Mutating an antibody against a BolA/IbaG family protein

The starting design is an antibody Fv modelled against a helical surface and neighbouring loops of a BolA/IbaG family iron-sulfur metabolism protein from Myxococcia. All structures and binding effects here are calculated, and none has been measured.

Target: MSVHLTTYSGDINDAIRTAITAKLPDAVVEVGGGGGHWTLVVTSAAFAGQSMLASHRLVMAAIAHLMAGDGAPVHAVDKLTTRTP

Starting design: VH: QVQLQESGPGLVKPSETLSLTCTVSGGSVRNADLSWIRQPPGKGLEWIGYIDHRRKTKYNPSLKSRVTISVDTAKNQFSLNLNSVTAADTAVYYCARDSPSDDDSSPEWSGFSVWGQGTPVTVSS VL: DIVMTQSPLSLPVTPGEPASMSCRSSQSRLDEDEISLLDWYLQKPGQSPQLLIYLVSLRASGVSDRFSGSGSGTNFTLKISRVEAEDVGVYYCMQADQIPYTFGPGTKVDIK

Backbone model:
Amino acid sequence: MSVHLTTYSGDINDAIRTAITAKLPDAVVEVGGGGGHWTLVVTSAAFAGQSMLASHRLVMAAIAHLMAGDGAPVHAVDKLTTRTP
Amino acid sequence: QVQLQESGPGLVKPSETLSLTCTVSGGSVRNADLSWIRQPPGKGLEWIGYIDHRRKTKYNPSLKSRVTISVDTAKNQFSLNLNSVTAADTAVYYCARDSPSDDDSSPEWSGFSVWGQGTPVTVSS
Amino acid sequence: DIVMTQSPLSLPVTPGEPASMSCRSSQSRLDEDEISLLDWYLQKPGQSPQLLIYLVSLRASGVSDRFSGSGSGTNFTLKISRVEAEDVGVYYCMQADQIPYTFGPGTKVDIK
Repeated sequence: MSVHLTTYSGDINDAIRTAITAKLPDAVVEVGGGGGHWTLVVTSAAFAGQSMLASHRLVMAAIAHLMAGDGAPVHAVDKLTTRTP
Repeated sequence: QVQLQESGPGLVKPSETLSLTCTVSGGSVRNADLSWIRQPPGKGLEWIGYIDHRRKTKYNPSLKSRVTISVDTAKNQFSLNLNSVTAADTAVYYCARDSPSDDDSSPEWSGFSVWGQGTPVTVSS
Repeated sequence: DIVMTQSPLSLPVTPGEPASMSCRSSQSRLDEDEISLLDWYLQKPGQSPQLLIYLVSLRASGVSDRFSGSGSGTNFTLKISRVEAEDVGVYYCMQADQIPYTFGPGTKVDIK
């Protein structure tokens, strides 16, 4: 319910998708939420054979720069799902 | 909220097997990876290994020949067995898991966000 | 193995003042120049470690905004903007980029 104020001036959905596909070129990214609180579903072959922790780490490491600082466009990832194709 | 509790004997004789259990409450063993981490008296932390949600394990190479981590889904528990212990294995043993799971409200998605309280183990004659 | 070092090993602090500590990773392989899965943990006296910072700079749930993490490559910093008595304990950094996960030796923070 709370509104997260951000100093980021771009399309945040595109920033999230771009960040993830830069690390995972085959990824299909579904972005939900807003106001700083985001829901992500990421589908990539990179998750095959990976632990849940390793899969989550790949996604979170890709977007961590979008979460840093008080004005960051991504304040929280409220739900993260990683899937194989 | 997810909680972890270690249990097992506090005293183990040299050359025997150390066996510990980590009981998960408020969540499922199926929803996260679990690590075992130990801390010798007055010293830092050493990662022992993890078991993932698919029951695959990774171990610290320094301990790999002696360690087994396993899961019992019926009891919602993880276990640590460390064979052929010596005085060097005296430590407080922790279980710790990543966050989050689908039954957890901690939104970190990386890092050991939940730790047990630790169980001291002494290896002595 | 990636070796983590921390400085200082002992950090006496005065309540109300800022504090800062460092963590550095070795470069043990040709293809590993950077740590991105860097955590900070606080172990208060007599307690289990608790997660403070993950992914270099992200605060864990419930952690005071007095704590901030920064860094890149092999050099990382944890700062406390205004120290409180409850901040006493040992601060460990940990890398999770490679097996085995490795902790630094800790920075012990005490009130002077």

Numbering is sequential along each chain; antibody residues carry VH or VL, and all others are the target's. CDR-H1 and CDR-H2 meet S51, M52 and L53, while VH W109 in CDR-H3 lies against H56, M60, V77, K79 and L80. The light chain follows the helical surface from R57 toward A68.

Round 1 combines VH D33E, D52Y and P107V, and predicted binding is reduced. Originally VH D33 hydrogen-bonds to the L53 backbone, VH D52 rests against S51, and VH P107 grazes V77. The variant has no reliable pose, so its contacts cannot explain the loss.

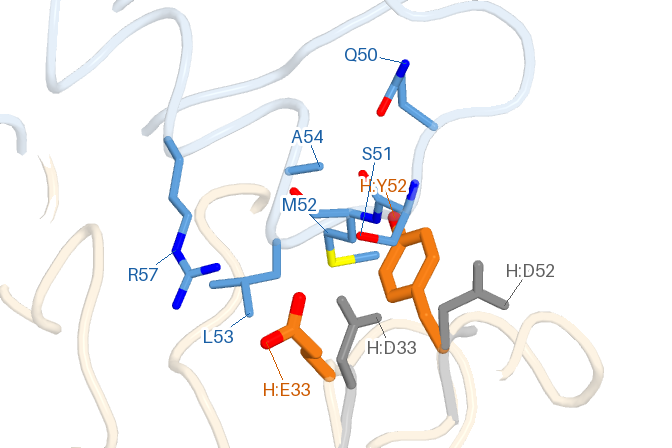
VH D33E and D52Y laid onto the earlier pose near S51, M52 and L53, with old side chains gray, new ones orange and target residues blue. Throughout, dashed lines are the polar contacts of just the one model drawn; only those that persist from model to model count as bonds in the text.

In round 2, VH S110F is computed to be strongly unfavorable. The serine only brushes R57, and with phenylalanine the complex cannot be placed confidently. This CDR-H3 position may lack room for a ring.

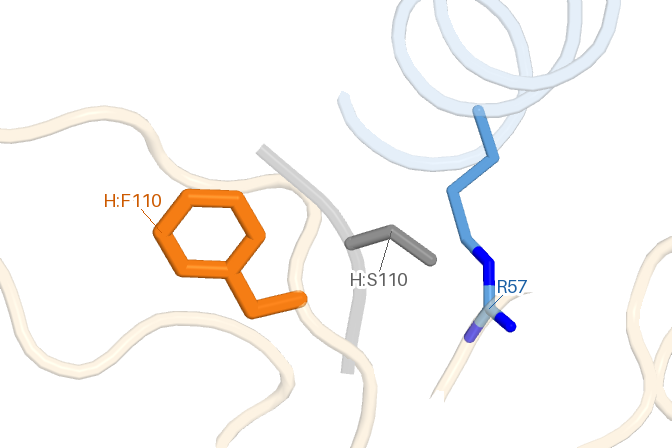
VH S110F beside R57.

Round 3 pairs VH K56H with W109L and is far inferior by the score, again without a dependable pose. The lysine has no lasting target contact, whereas the tryptophan spans a broad patch and hydrogen-bonds to the V77 backbone. Losing that large ring is the likelier cause, though neither mutation is tested alone.

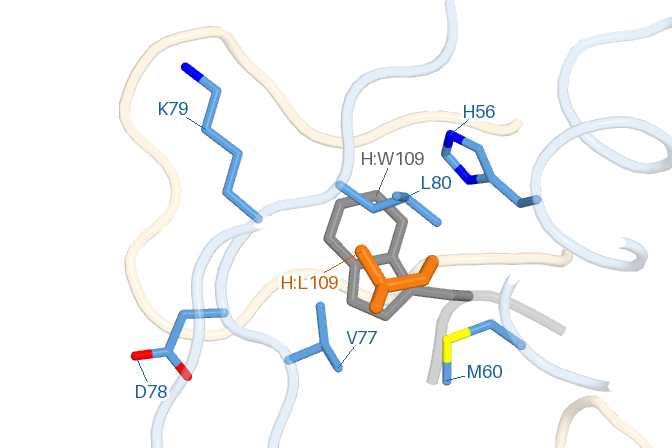
VH W109L with H56, M60, V77 and L80.

Round 4 tries VH D52Y alone, and predicted binding is reduced. The pose is uncertain, but tyrosine may be too bulky where aspartate fits against S51. This mutation could have contributed to the loss in round 1.

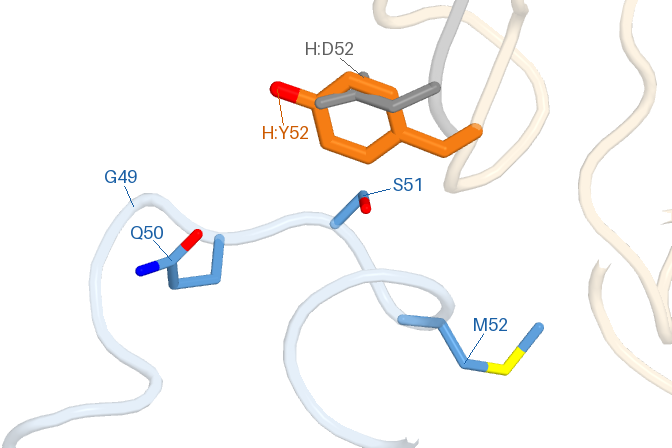
VH D52Y near S51 and M52.

VH G111I, in round 5, is computed to be favorable and becomes the running best. Glycine makes no steady contact, while isoleucine lies against R57, whose long side chain offers nonpolar surface. R57 also gains a salt bridge to VL D39 and a hydrogen bond to the VH W109 backbone. Enclosing the arginine plausibly outweighs the hydrogen bonds lost to the L53 and V77 backbones.

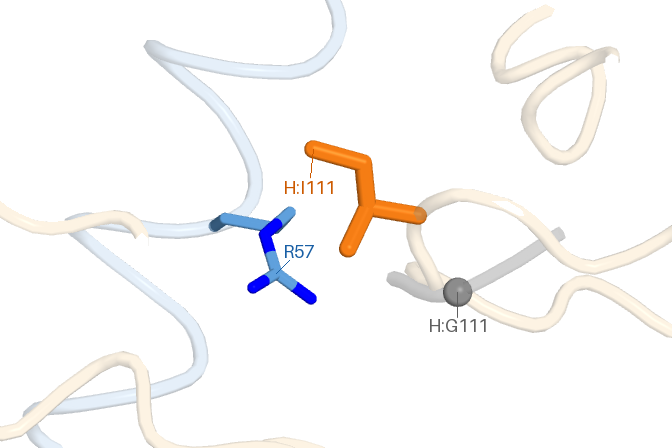
VH G111I beside R57.

Round 6 introduces VH S101T with VL Y54F and A96T, a set inferior by the score. VL T96 adds a hydrogen bond to R57, but the other two positions lose faint contacts with H56 and R57. The pose shifts and VH I111 leaves R57, so the new bond may not repay the disturbance.

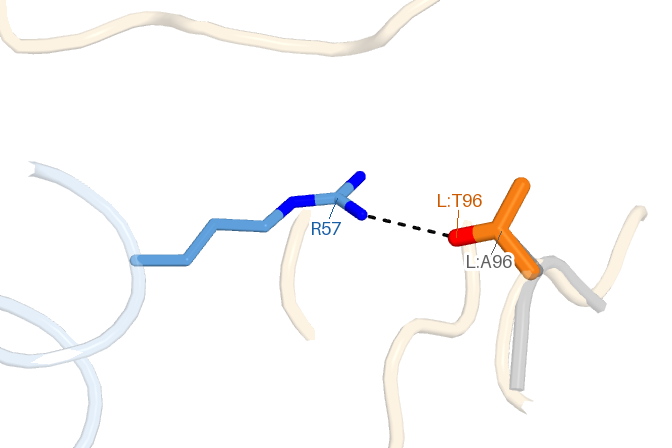
VL A96T near R57, with the old binder laid onto the new pose.

With VH P107R and VL S57L in round 7, predicted binding is improved, and both enter the running best. In CDR-L2, leucine settles onto A64 and A68, which serine hardly reached; small alanines leave an accessible surface for a larger hydrophobic partner. VH R107 gives up proline's contact with D78 and only skims H56, while VH R54 gains a hydrogen bond to the G49 backbone. The leucine looks the likelier contributor, but the pair is judged together.

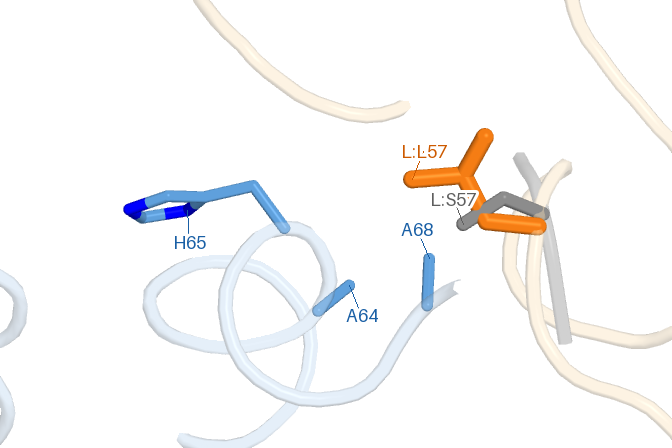
VL S57L with A64, H65 and A68.

Round 8 makes VH H53E, which is superior by the score and is carried forward. Glutamate keeps histidine's contacts with S51 and M52 and adds a hydrogen bond to the M52 backbone. Backbone NH groups near the start of a helix often welcome a carboxylate, which may explain the gain despite some lost CDR-H3 contacts.

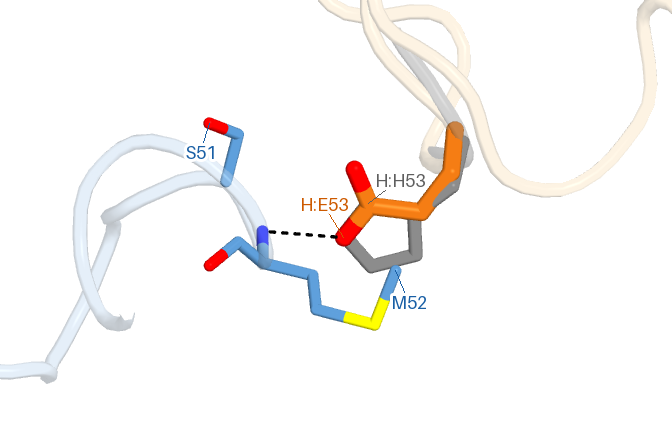
VH H53E with S51 and M52.

Predicted binding is sharply reduced by VL L58G in round 9. The leucine covers A64, M67 and A68, and glycine holds none of them. Neighbouring VL L57 also loses H65 and A68, suggesting that the two leucines work as one hydrophobic patch.

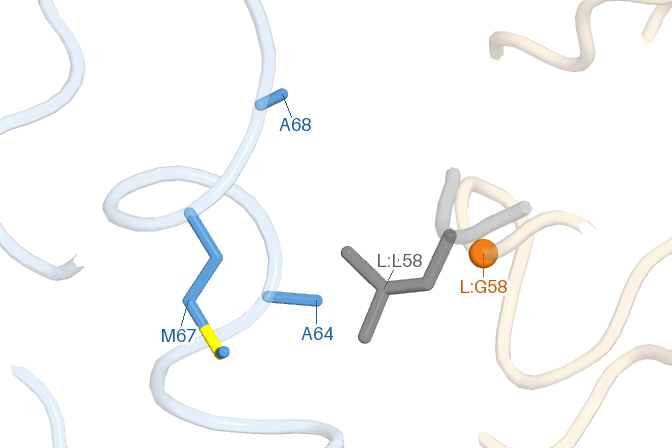
VL L58G with A64, M67 and A68.

Round 10 combines VH S110Y with VL D39N and L58I, and is computed to be strongly unfavorable. The antibody adopts a different pose: VH Y110 meets M52, VL N39 no longer reaches R57, and VL I58 sits on M60 and L80, away from the leucine's patch. The ring at VH position 110 echoes round 2, but any of the three could contribute.

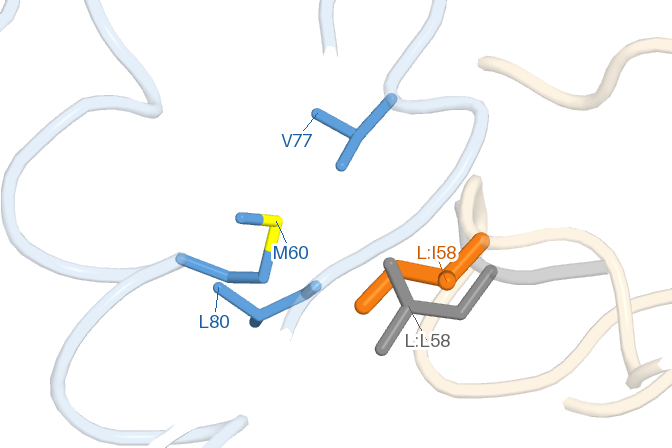
VL L58I with M60, V77 and L80, the old binder laid onto the new pose.

VH D98F and R107T together, in round 11, are inferior by the score. Phenylalanine contacts L53, as aspartate already did, and threonine loses arginine's light contacts with M52, L53 and H56. VH D33 parts from L53 and both CDR-L2 leucines lose some contact, perhaps offsetting gains elsewhere in CDR-H3.

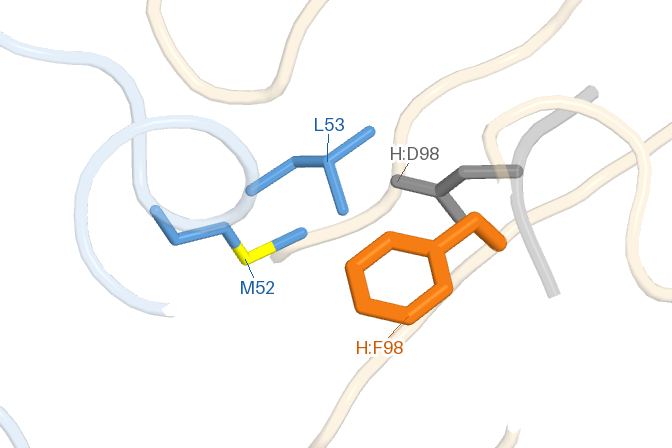
VH D98F near M52 and L53.

In round 12, VL L37A is computed to be unfavorable. This CDR-L1 leucine lies along R57, which alanine can scarcely reach. VH I111 regains contact with the arginine, but apparently cannot replace the leucine's cover.

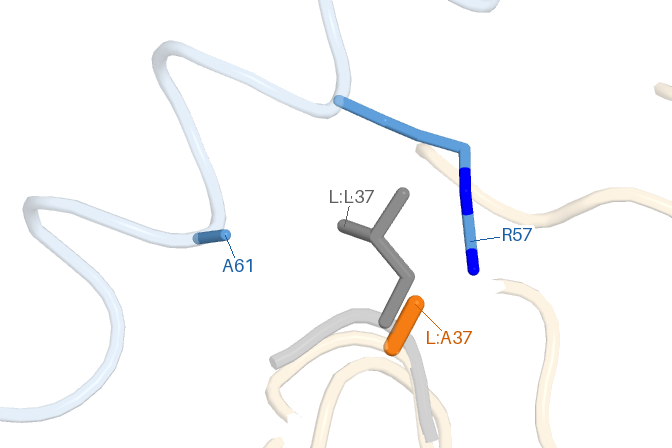
VL L37A near R57 and A61.

Round 13 brings VH D52H and R107K, and predicted binding is reduced. Histidine still meets S51, but adjacent VH E53 loses S51 and M52, including its hydrogen bond, and VH K107 has no steady contact. As with tyrosine, a ring at VH position 52 may crowd this corner, though here the lysine could share responsibility.

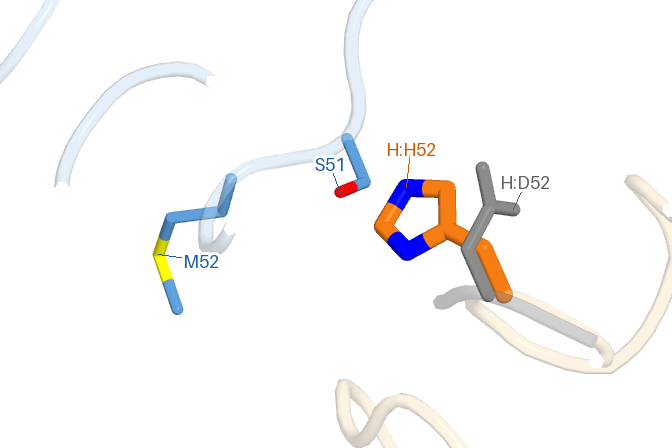
VH D52H with S51 and M52.

The round 14 set, VH N31D, D104E and F112R, is superior by the score and joins the running best. VH position 31 grazes M52 before and after, and the other two new residues make no steady contact, so direct contacts do not explain the gain. Elsewhere, VH D33 hydrogen-bonds to S51, and VH P100 settles on M52 and L53 as VH D98 and I111 leave L53. The loops may simply sit better.

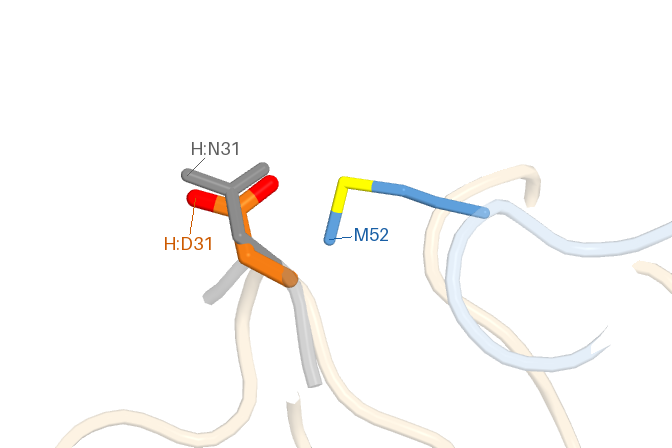
VH N31D near M52.

Round 15 tests VL L55Q, and predicted binding is reduced. Glutamine keeps leucine's contacts with M60 and A61 and adds a hydrogen bond to R57, while VL L58 loses A68. Placing a polar amide on this nonpolar surface probably costs more than the bond returns.

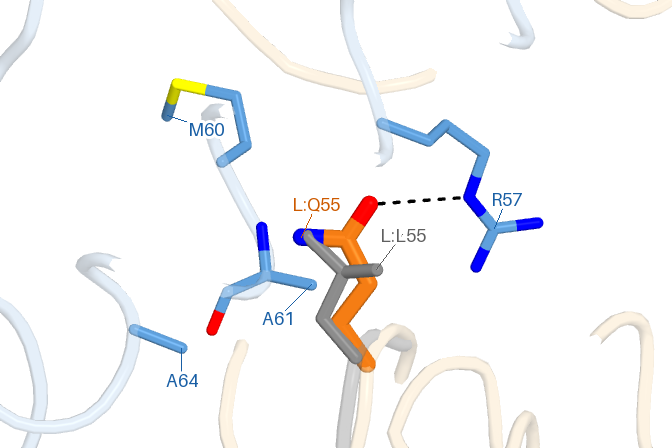
VL L55Q with R57, M60, A61 and A64.

VL L57T is computed to be unfavorable in round 16. Threonine loses leucine's contacts with A64, H65 and A68, and VL L58 also comes away from its patch. Like the original serine, threonine seems too short and polar here, which supports a role for the leucine in round 7.

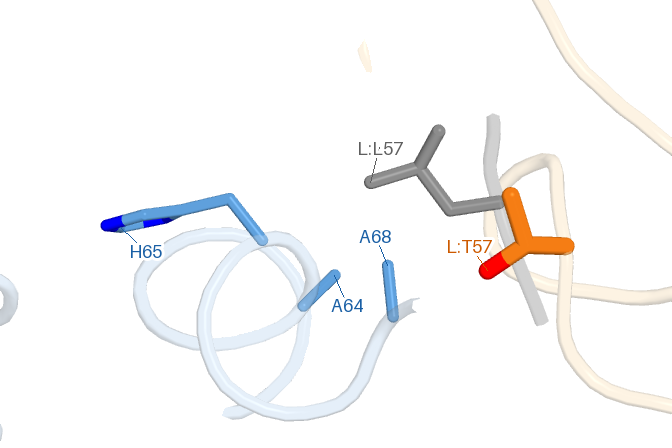
VL L57T with A64, H65 and A68.

In round 17, VH P100Q is inferior by the score. Proline rests on M52 and L53; glutamine keeps M52 but trades L53 for H56. A compact nonpolar ring probably suits these hydrophobic residues better and may also stiffen CDR-H3.

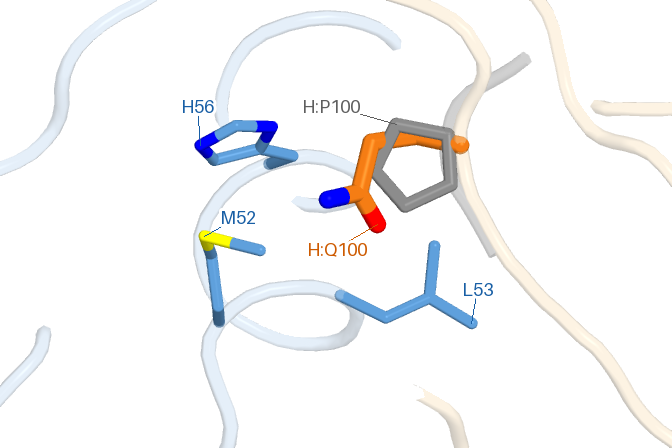
VH P100Q with M52, L53 and H56.

Round 18 pairs VH E53G with R54I, and predicted binding is reduced. Glycine gives up M52 and barely reaches S51, while isoleucine lies along G49, Q50 and S51 without arginine's hydrogen bond to the G49 backbone. VH K56 now bonds to that backbone and VH D33 forms a salt bridge with R57, but VL L37 and D39 lose R57. The replacement contacts apparently fall short.

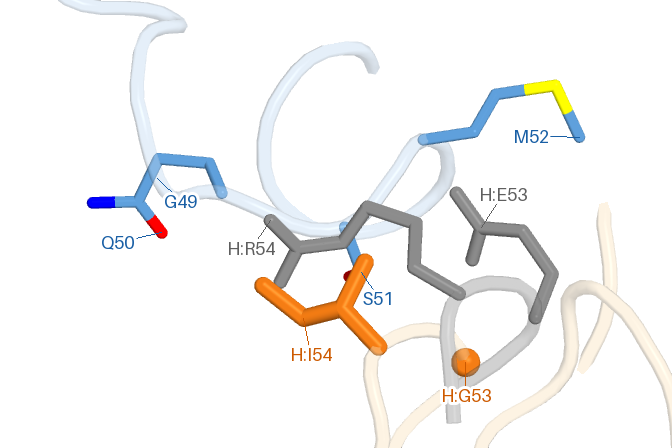
VH E53G and R54I with G49, Q50, S51 and M52.

The best design overall comes from round 14 and carries VH N31D, H53E, D104E, P107R, G111I and F112R, plus VL S57L. Its predicted binding is greatly improved over the start, and its interface is modelled with confidence.

Final design: VH: QVQLQESGPGLVKPSETLSLTCTVSGGSVRDADLSWIRQPPGKGLEWIGYIDERRKTKYNPSLKSRVTISVDTAKNQFSLNLNSVTAADTAVYYCARDSPSDDESSREWSIRSVWGQGTPVTVSS VL: DIVMTQSPLSLPVTPGEPASMSCRSSQSRLDEDEISLLDWYLQKPGQSPQLLIYLVLLRASGVSDRFSGSGSGTNFTLKISRVEAEDVGVYYCMQADQIPYTFGPGTKVDIK

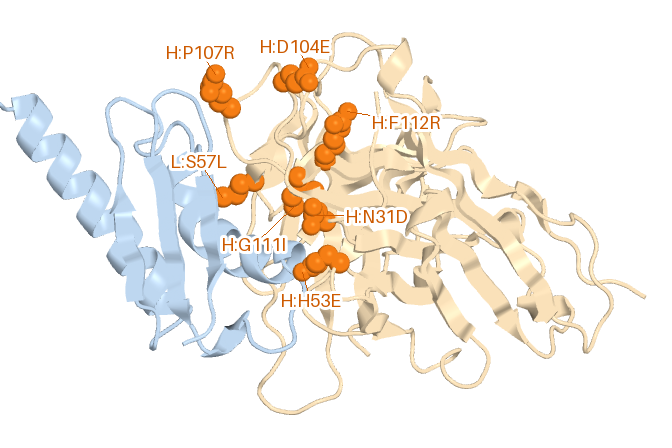
The whole final complex, with the target pale blue, the binder pale orange and side chains that differ from the start as orange spheres.

The predictions favor hydrophobic cover for the target's helical surface from M60 to A68, supplied by leucines at VL positions 55, 57 and 58. They favor enclosing R57 between VL L37 and VH I111, with VL D39 offering a complementary charge. The preferred designs also keep the broad ring of VH W109 against H56, M60, V77 and L80, and VH P100 against M52 and L53.

From G49 to M52, the modelled preference is for polar partners: VH D33 and D52 at S51, and VH E53 and R54 bonding to the target's backbone. The predictions argue against rings at VH positions 52 and 110, against shrinking the light-chain leucines, and against trading hydrophobic fit for an extra hydrogen bond.